Binder replacements against a Fido domain-containing protein

The target was a Fido domain-containing protein from a Bacteroidota bacterium.

Target sequence: MSVANQILDKAFVHAFLKESNLIEGVTDDDSLVQAWKAWDYLMKEDVLTKDVVLHTHKILMAHQKIRADQKGHFRKLNVTVGGYEAPDWKEVPNRMWAWTLEAMRRSPPIDDKQLHIEYEKIHPFVDGNGRTGRMFMNWMRIKRLNKPLLIILDSEKDSYYSWFR

Starting minibinder sequence: EKTPEEKEEERLELLEEILDELAERLEAQAGQLSSGTIFIYIEILELLEFIVDAVGGILPGRARKLKSKIRAAMRKVRRLARRRRR

This is the structural model for those sequences.
């Protein structure tokens, strides 16, 4: 890959990660460094498994002020998302397993937006669902769908939030 | 050992290679780009022009030619941005 291509790839990924953090109100440099590390790990994976999901989250959240047993682990409490109750936490492992099967189906492959919507309906972590979800959506675009990186601007997040209504 | 002029030519050449690659991506992917991604194209083009101004002082004719090429690319991207907002 040419130096020019490497520079451009890094520029678009930087913008994606920074805007994805901004959507969550996250502005610190340490969080951007962790987002880069999580992305670099994820983009080396050709199969989106439960373990890949958990490890991506562990890397992303490494410096966050949540308990260590919540980093890289599915939530063990019930939550409300957008005014609706998310699935019972005991169902999350099974729903995430089914979700990874959907991500890897070949005929037809699931749409990246639909994959992201279903991820957020499960809401598998206590925190970091938006940032990891957008990473997995772009993993799907790049690895499975041959689509360019999708960047959602913080300034346009209301349009994005409408995906989940 | 390279002269200042040779060093500046190499820098401007790299910037032009970046611009050419960006333009190729845009042509290949225009119908698939989100409004957010298109905005980042605009920001990259603005940054390229700023960098050419910052590093192009020794070879001003070469720098002006590259800026003209950047501005042409910018017009194309801005037209795409208007279509995507409809």
């Amino acid at each position: 890959m040419s130096v020019a291509n490497q520079i451009l790839d890094k520029a678009f990924v930087h913008a994606f990660l920074k805007e994805s953090n901004l959507i969550e109100g996250v502005t610190d440099d340490d969080s951007l460094v962790q987002a880069w590390k999580a992305w670099d790990y994820l983009m080396k994976e050709d199969v989106l498994t439960k373990d890949v999901v958990l490890h991506t989250h562990k890397i992303l959240m490494a410096h966050q002020k949540i308990r260590a047993d919540q980093k890289g682990h599915f939530r063990k409490l019930n939550v409300t998302v957008g005014g609706y109750e998310a699935p019972d936490w005991k169902e999350v492992p099974n729903r995430m397993w089914a979700w990874t099967l959907e991500a890897m189906r070949r005929s037809p492959p699931i749409d990246d937006k639909q994959l992201h919507i279903e991820y957020e309906k499960i809401h598998p972590f206590v925190d970091g669902n938006g940032r990891t979800g957008r990473m997995f959506m772009n993993w799907m675009r790049i690895k499975r769908l041959n689509k360019p990186l999708l960047i959602i601007l913080d300034s346009e997040k209301d349009s994005y939030y409408s995906w989940f209504r | 050992e390279k002269t200042p002029e040779e060093k500046e030519e190499e820098r401007l050449e790299l910037l032009e290679e970046i611009l050419d690659e960006l333009a190729e991506r845009l042509e290949a992917q225009a119908g698939q780009l989100s409004s957010g991604t298109i905005f980042i194209y605009i920001e990259i083009l603005e940054l390229l022009e700023f960098i050419v101004d910052a590093v192009g002082g020794i070879l001003p004719g070469r720098a002006r030619k590259l800026k003209s090429k950047i501005r042409a690319a910018m017009r194309k991207v801005r037209r795409l941005a208007r279509r995507r907002r409809r």

All structures here were modelled, and every effect on binding was predicted from them rather than measured.

The first candidate combined R25K and Y41N. Binder R25, on the first helix, hydrogen-bonded to target N5, lay against L8 and formed a salt bridge with D9, while Y41, on the second helix, rested on target F12. The variant was predicted to lose much of its affinity. It had no reliable docked position, so the starting sequence remained the working design. Lysine keeps the charge but lacks arginine's array of donors, and asparagine cannot cover an aromatic ring well; either could have mattered.

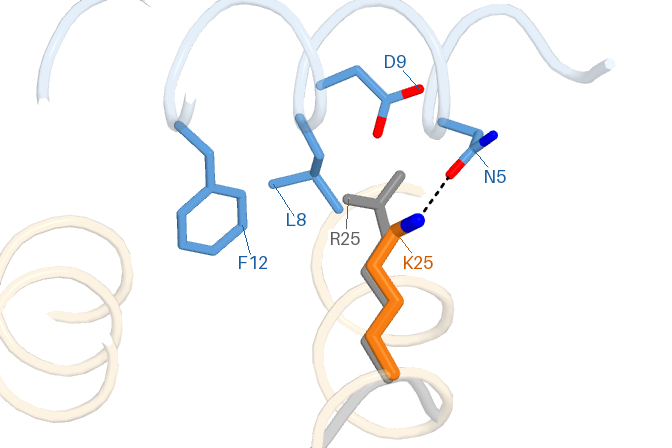
R25K near target N5, L8, D9 and F12, with the old side chain gray, the new one orange and target residues blue. Throughout, dashed lines are the polar contacts of just the one model drawn; the discussion ignores those that don't recur across predictions.

Next came Q29A and I40G. Binder Q29 lay against target P148, and I40 sat among target F12, A15 and I151. With these replacements, recognition was expected to deteriorate sharply. A29 made no lasting contact, G40 only grazed F12, and binder Q32 and L33 came away from P148. Glycine probably left a hydrophobic hollow unfilled and may also have loosened the second helix.

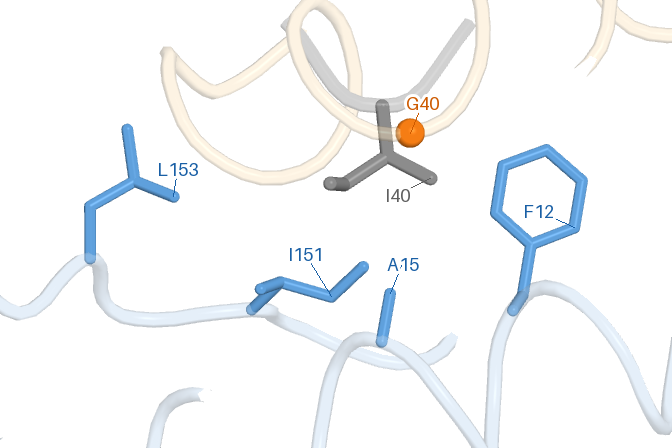
I40G with target F12, A15, I151 and L153.

E17V and I40L changed a binder glutamate that only brushed target A4, along with that same isoleucine. In this variant the modelled interaction was greatly weakened. No dependable pose emerged. Leucine is as hydrophobic as isoleucine but branches differently, so the hollow may be selective for shape, although E17V could also have contributed.

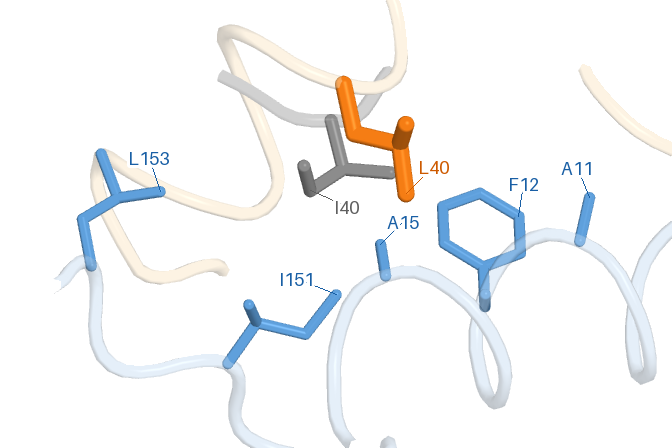
I40L with target A11, F12, A15, I151 and L153.

Another candidate carried L14A, F39M and I44V. Binder L14 skimmed target V3, F39 leaned on L153, and I44 met L8 and F12. It behaved, by prediction, as a badly compromised binder. M39 still reached L153, but A14 had no stable partner and V44 merely grazed L8. The shorter valine plausibly left the target's hydrophobic helix face poorly covered.

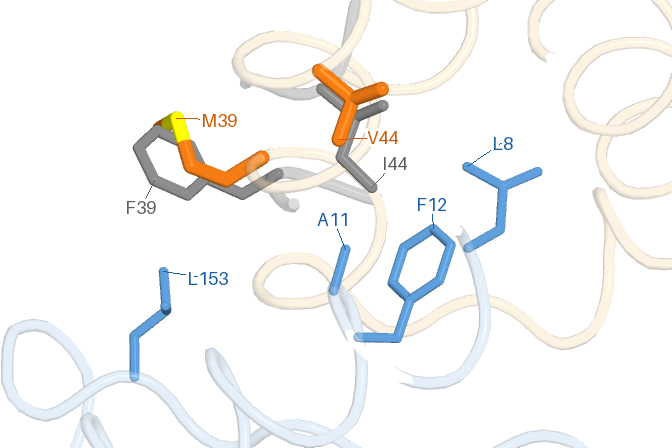
I44V and F39M with target L8, A11, F12 and L153.

S34N was paired with F39Y. Binder S34, in the loop between the helices, hydrogen-bonded to the backbone of target I151, near where F39 met L153. The variant was predicted to gain affinity, and it became the working design. N34 kept the backbone bond and added packing against target L150, while Y39 stayed on L153. The extra loop contact is an attractive explanation, but the tyrosine may share the credit.

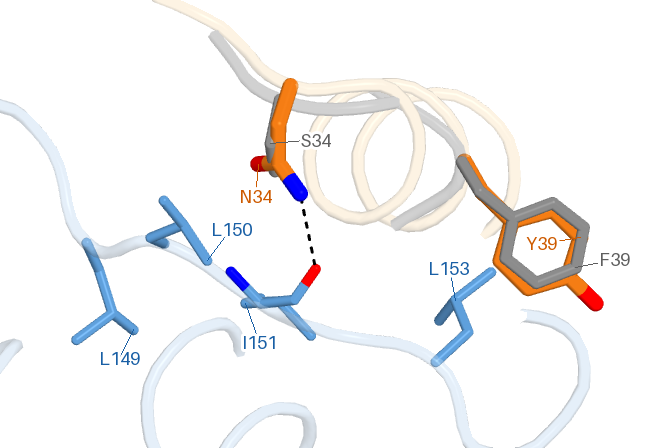
S34N and F39Y with target L149, L150, I151 and L153.

E17P and I18L followed, at the binder's marginal E17 and at I18, which nestled against target A4, I7 and L8. Recognition was expected to deteriorate, and the pair was dropped. P17 still brushed A4 and L18 kept the isoleucine's partners, though binder I44 slipped off L8. The contacts explained little; a proline within the first helix may have strained it.

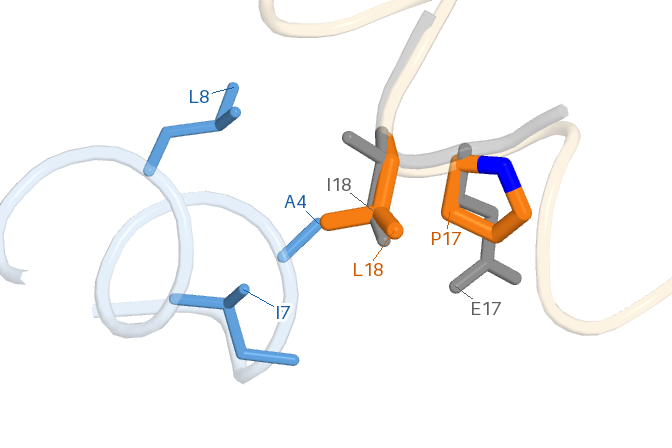
I18L and E17P with target A4, I7 and L8.

E21Y and Q32I altered two places on the binder's first helix, where E21 lay against target N5 and L8 and Q32 against P148. The computed interaction was much weakened. I32 stayed on P148, but Y21 left L8, hydrogen-bonding to target S2 and packing on S2, A4 and N5. Binder I18 also lost L8, and R25 lost its bond to the N5 backbone. The ring seemed to acquire peripheral contacts at the expense of central ones.

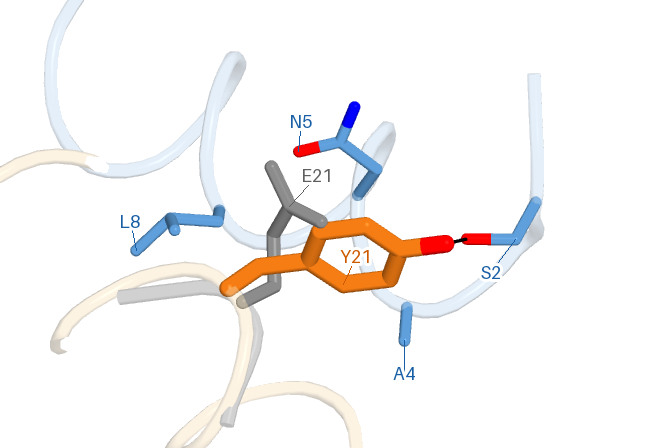
E21Y with target S2, A4, N5 and L8.

The next candidate joined E17K to N34Q. Binder E17 hardly reached target A4, whereas N34 touched L150 and bonded to the I151 backbone. The variant was modelled as a far poorer binder. K17 remained marginal, and Q34 kept L150 but lost the hydrogen bond. One extra methylene probably carried the amide past its partner, though the charge reversal at 17 was not tested separately.

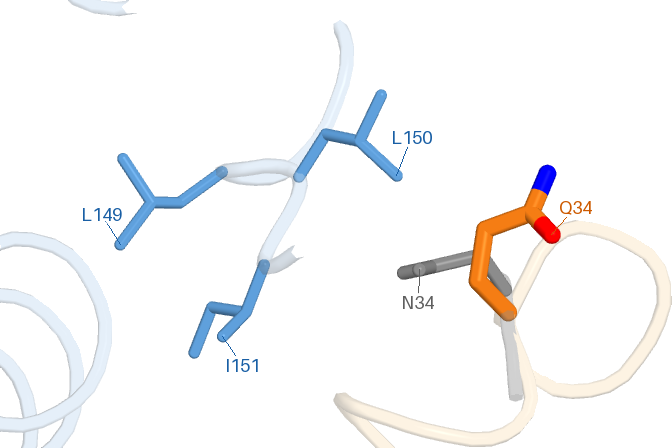
N34Q with target L149, L150 and I151.

E21R, T37R and Y39F came together. Binder E21 contacted target N5 and L8, T37 touched F12 and bonded to the backbones of L149 and I151, and Y39 rested on L153. This variant was predicted to lose affinity and was set aside. R21 kept only N5, and F39 stayed on L153. R37 retained F12 and L149 and reached P148, but gave up the I151 bond, while binder L33 lost P148 and I40 lost I151. The long arginine may have crowded a spot better suited to threonine.

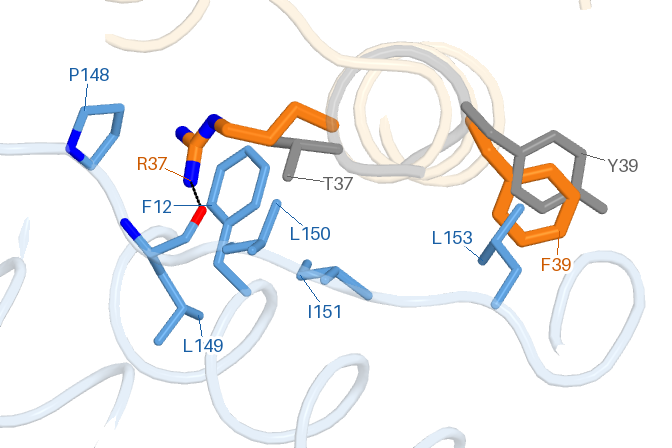
T37R and Y39F with target F12, P148, L149, L150, I151 and L153.

Q32D and L45F changed the binder glutamine beside target P148 and a second-helix leucine with no regular target contact. Recognition was expected to improve, and both replacements entered the working design. D32 kept P148 and, through its own backbone, gained a hydrogen bond to target R141. F45 remained off the interface, and binder I44 lost L8. The new bond may have helped, but so might an indirect effect of F45 on the binder's fold.

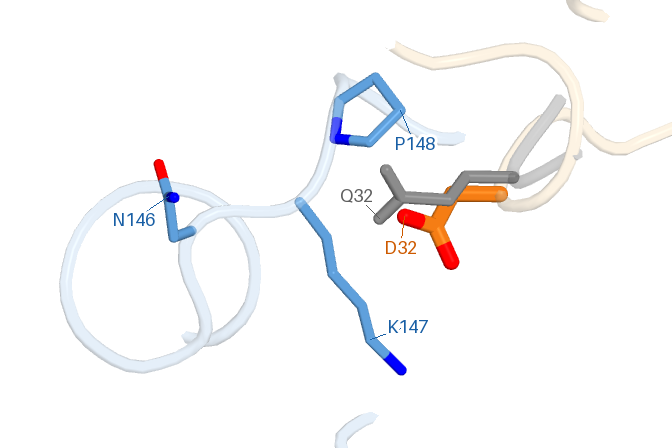
Q32D with target N146, K147 and P148.

L19T, Q29Y and S35V were then introduced. Binder L19 had no consistent target partner, Q29 lay on target P148, and S35 hydrogen-bonded to E156. The modelled interaction was strengthened, making this the working design. Y29 stayed on P148, neither T19 nor V35 held a contact, and binder I40 now reached L153, while T37 let go of F12 and L149. Aromatic rings often stack well on proline, which could explain the gain, though Q29Y was never isolated. The bond to E156 appeared dispensable.

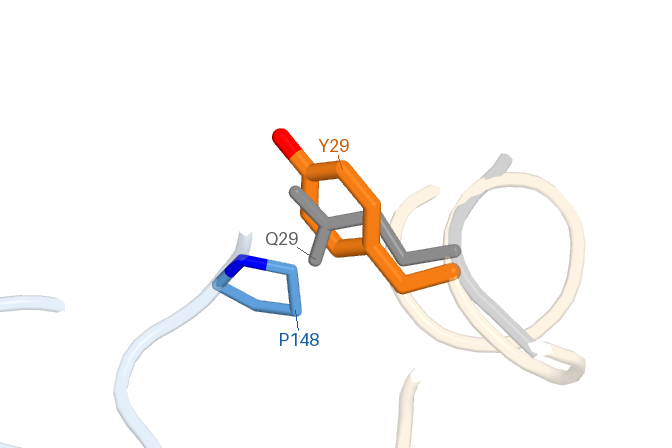
Q29Y with target P148.

A further candidate carried I18F, E21L and N34E. Binder I18 met target A4, I7 and L8, E21 now hydrogen-bonded to N5 besides touching L8, and N34 engaged L150 and I151. It behaved in the prediction as a severely compromised binder. F18 kept the same partners, but L21, lying on A4 and N5, lost both L8 and the hydrogen bond. E34 held only L150, as glutamine had, again suggesting that a longer side chain there could not bond to I151.

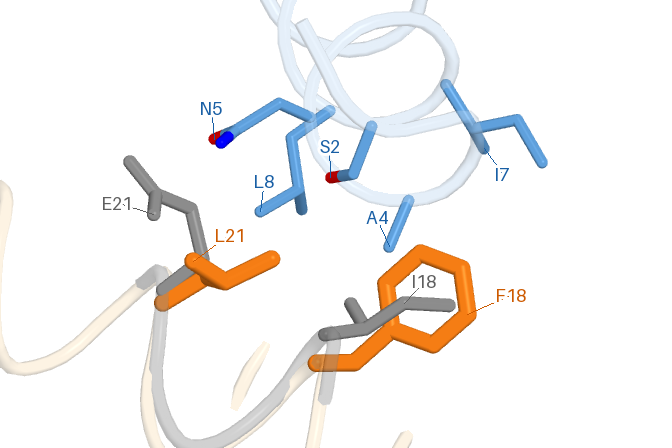
I18F and E21L with target S2, A4, N5, I7 and L8.

E21Y returned alongside L22F and D32E. Binder E21 engaged target N5 and L8, L22 sat against L8 and F12, and D32 met R141 and P148. The variant was predicted to suffer a large loss of affinity. The model could not place it with confidence. Two added rings may have overfilled the space along the target helix.

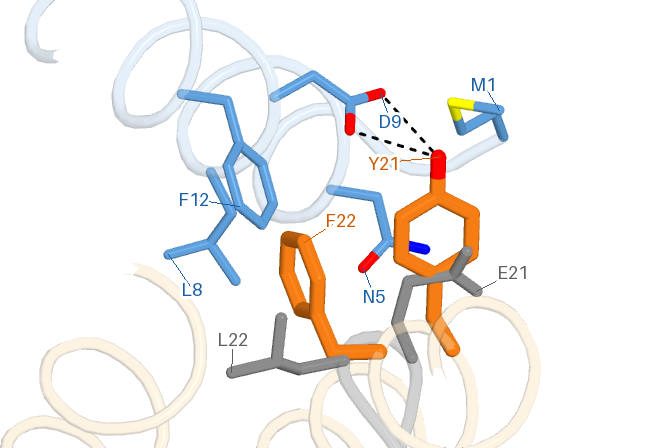
E21Y and L22F with target M1, N5, L8, D9 and F12.

E17K was next combined with L33F and Y39W. Binder E17 brushed target A4, L33 in the loop touched P148, and Y39 lay on L153. Recognition was expected to deteriorate greatly. K17 stayed peripheral, F33 made no lasting contact, and W39 only skimmed L153. Both larger side chains covered less of the target, perhaps because neither could settle where its predecessor had.

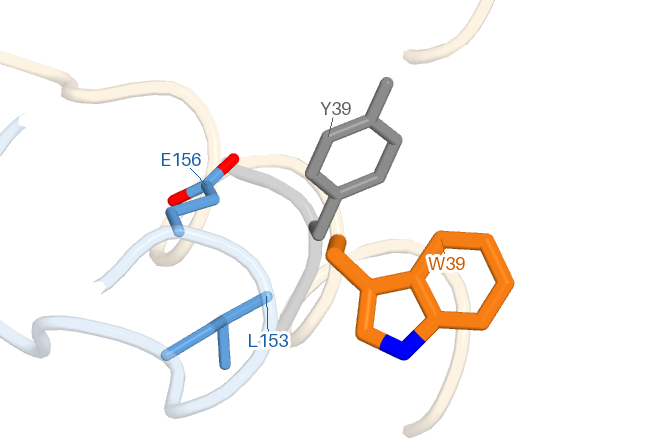
Y39W with target L153 and E156.

L22W and G36I replaced the binder leucine against target L8 and F12 and a glycine that just approached target I151 and L153. The computed interaction was drastically weakened. No convincing complex formed. Tryptophan may have been too bulky, as suspected for phenylalanine at 22, and isoleucine may have obstructed the second helix's close approach to the target loop.

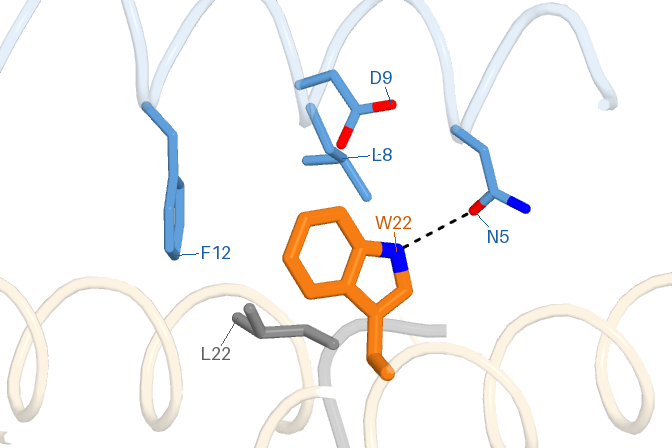
L22W with target N5, L8, D9 and F12.

D32E was also tried with Y39R, where binder D32 engaged target R141 and P148 and Y39 rested on L153. The variant was predicted to be about equivalent to the working design, which was retained. E32 kept P148 without the R141 bond, and R39 still packed on L153, presumably through its aliphatic stem. Unless the two effects cancelled, neither that bond nor a ring at 39 was essential.

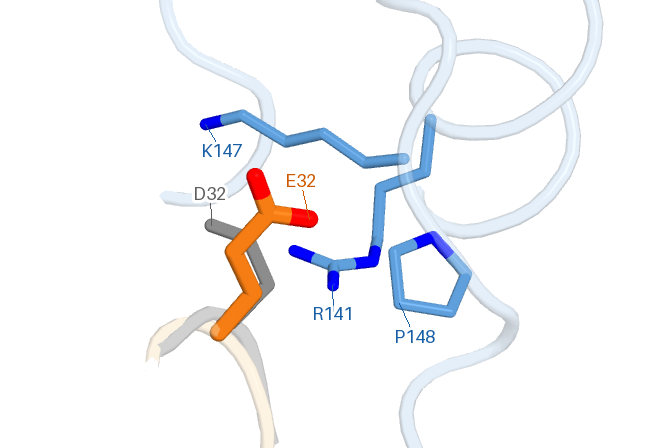
D32E with target R141, K147 and P148.

The best design overall carried L19T, Q29Y, Q32D, S34N, S35V, F39Y and L45F. It had a confidently modelled interface and was predicted to bind far better than the start.

Final sequence: EKTPEEKEEERLELLEEITDELAERLEAYAGDLNVGTIYIYIEIFELLEFIVDAVGGILPGRARKLKSKIRAAMRKVRRLARRRRR

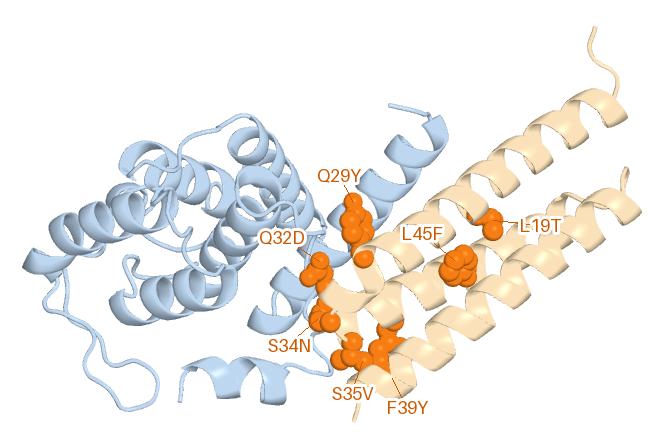
The final complex, target pale blue and binder pale orange, with side chains that differ from the start as orange spheres.

The predictions favored a binder that covered both the target's first helix and its loop from P148 to L153, though every inference rests on combined replacements. Against the helix, they favored closely fitting aliphatic side chains at binder I18, L22, I40 and I44, with Y41 on target F12, E21 bonding to N5, and R25 bridging N5 and D9. Along the loop, they favored Y29, D32 and L33 around target P148, short polar residues at binder 34 and 37 bonding to the I151 backbone, and tyrosine, or perhaps arginine, at 39 over L153. They argued against shrinking 40 or 44, swapping isoleucine for leucine at 40, adding bulk at 22, 33 or 36, lengthening N34 or T37, replacing E21 or R25, and putting proline at 17 or tryptophan at 39.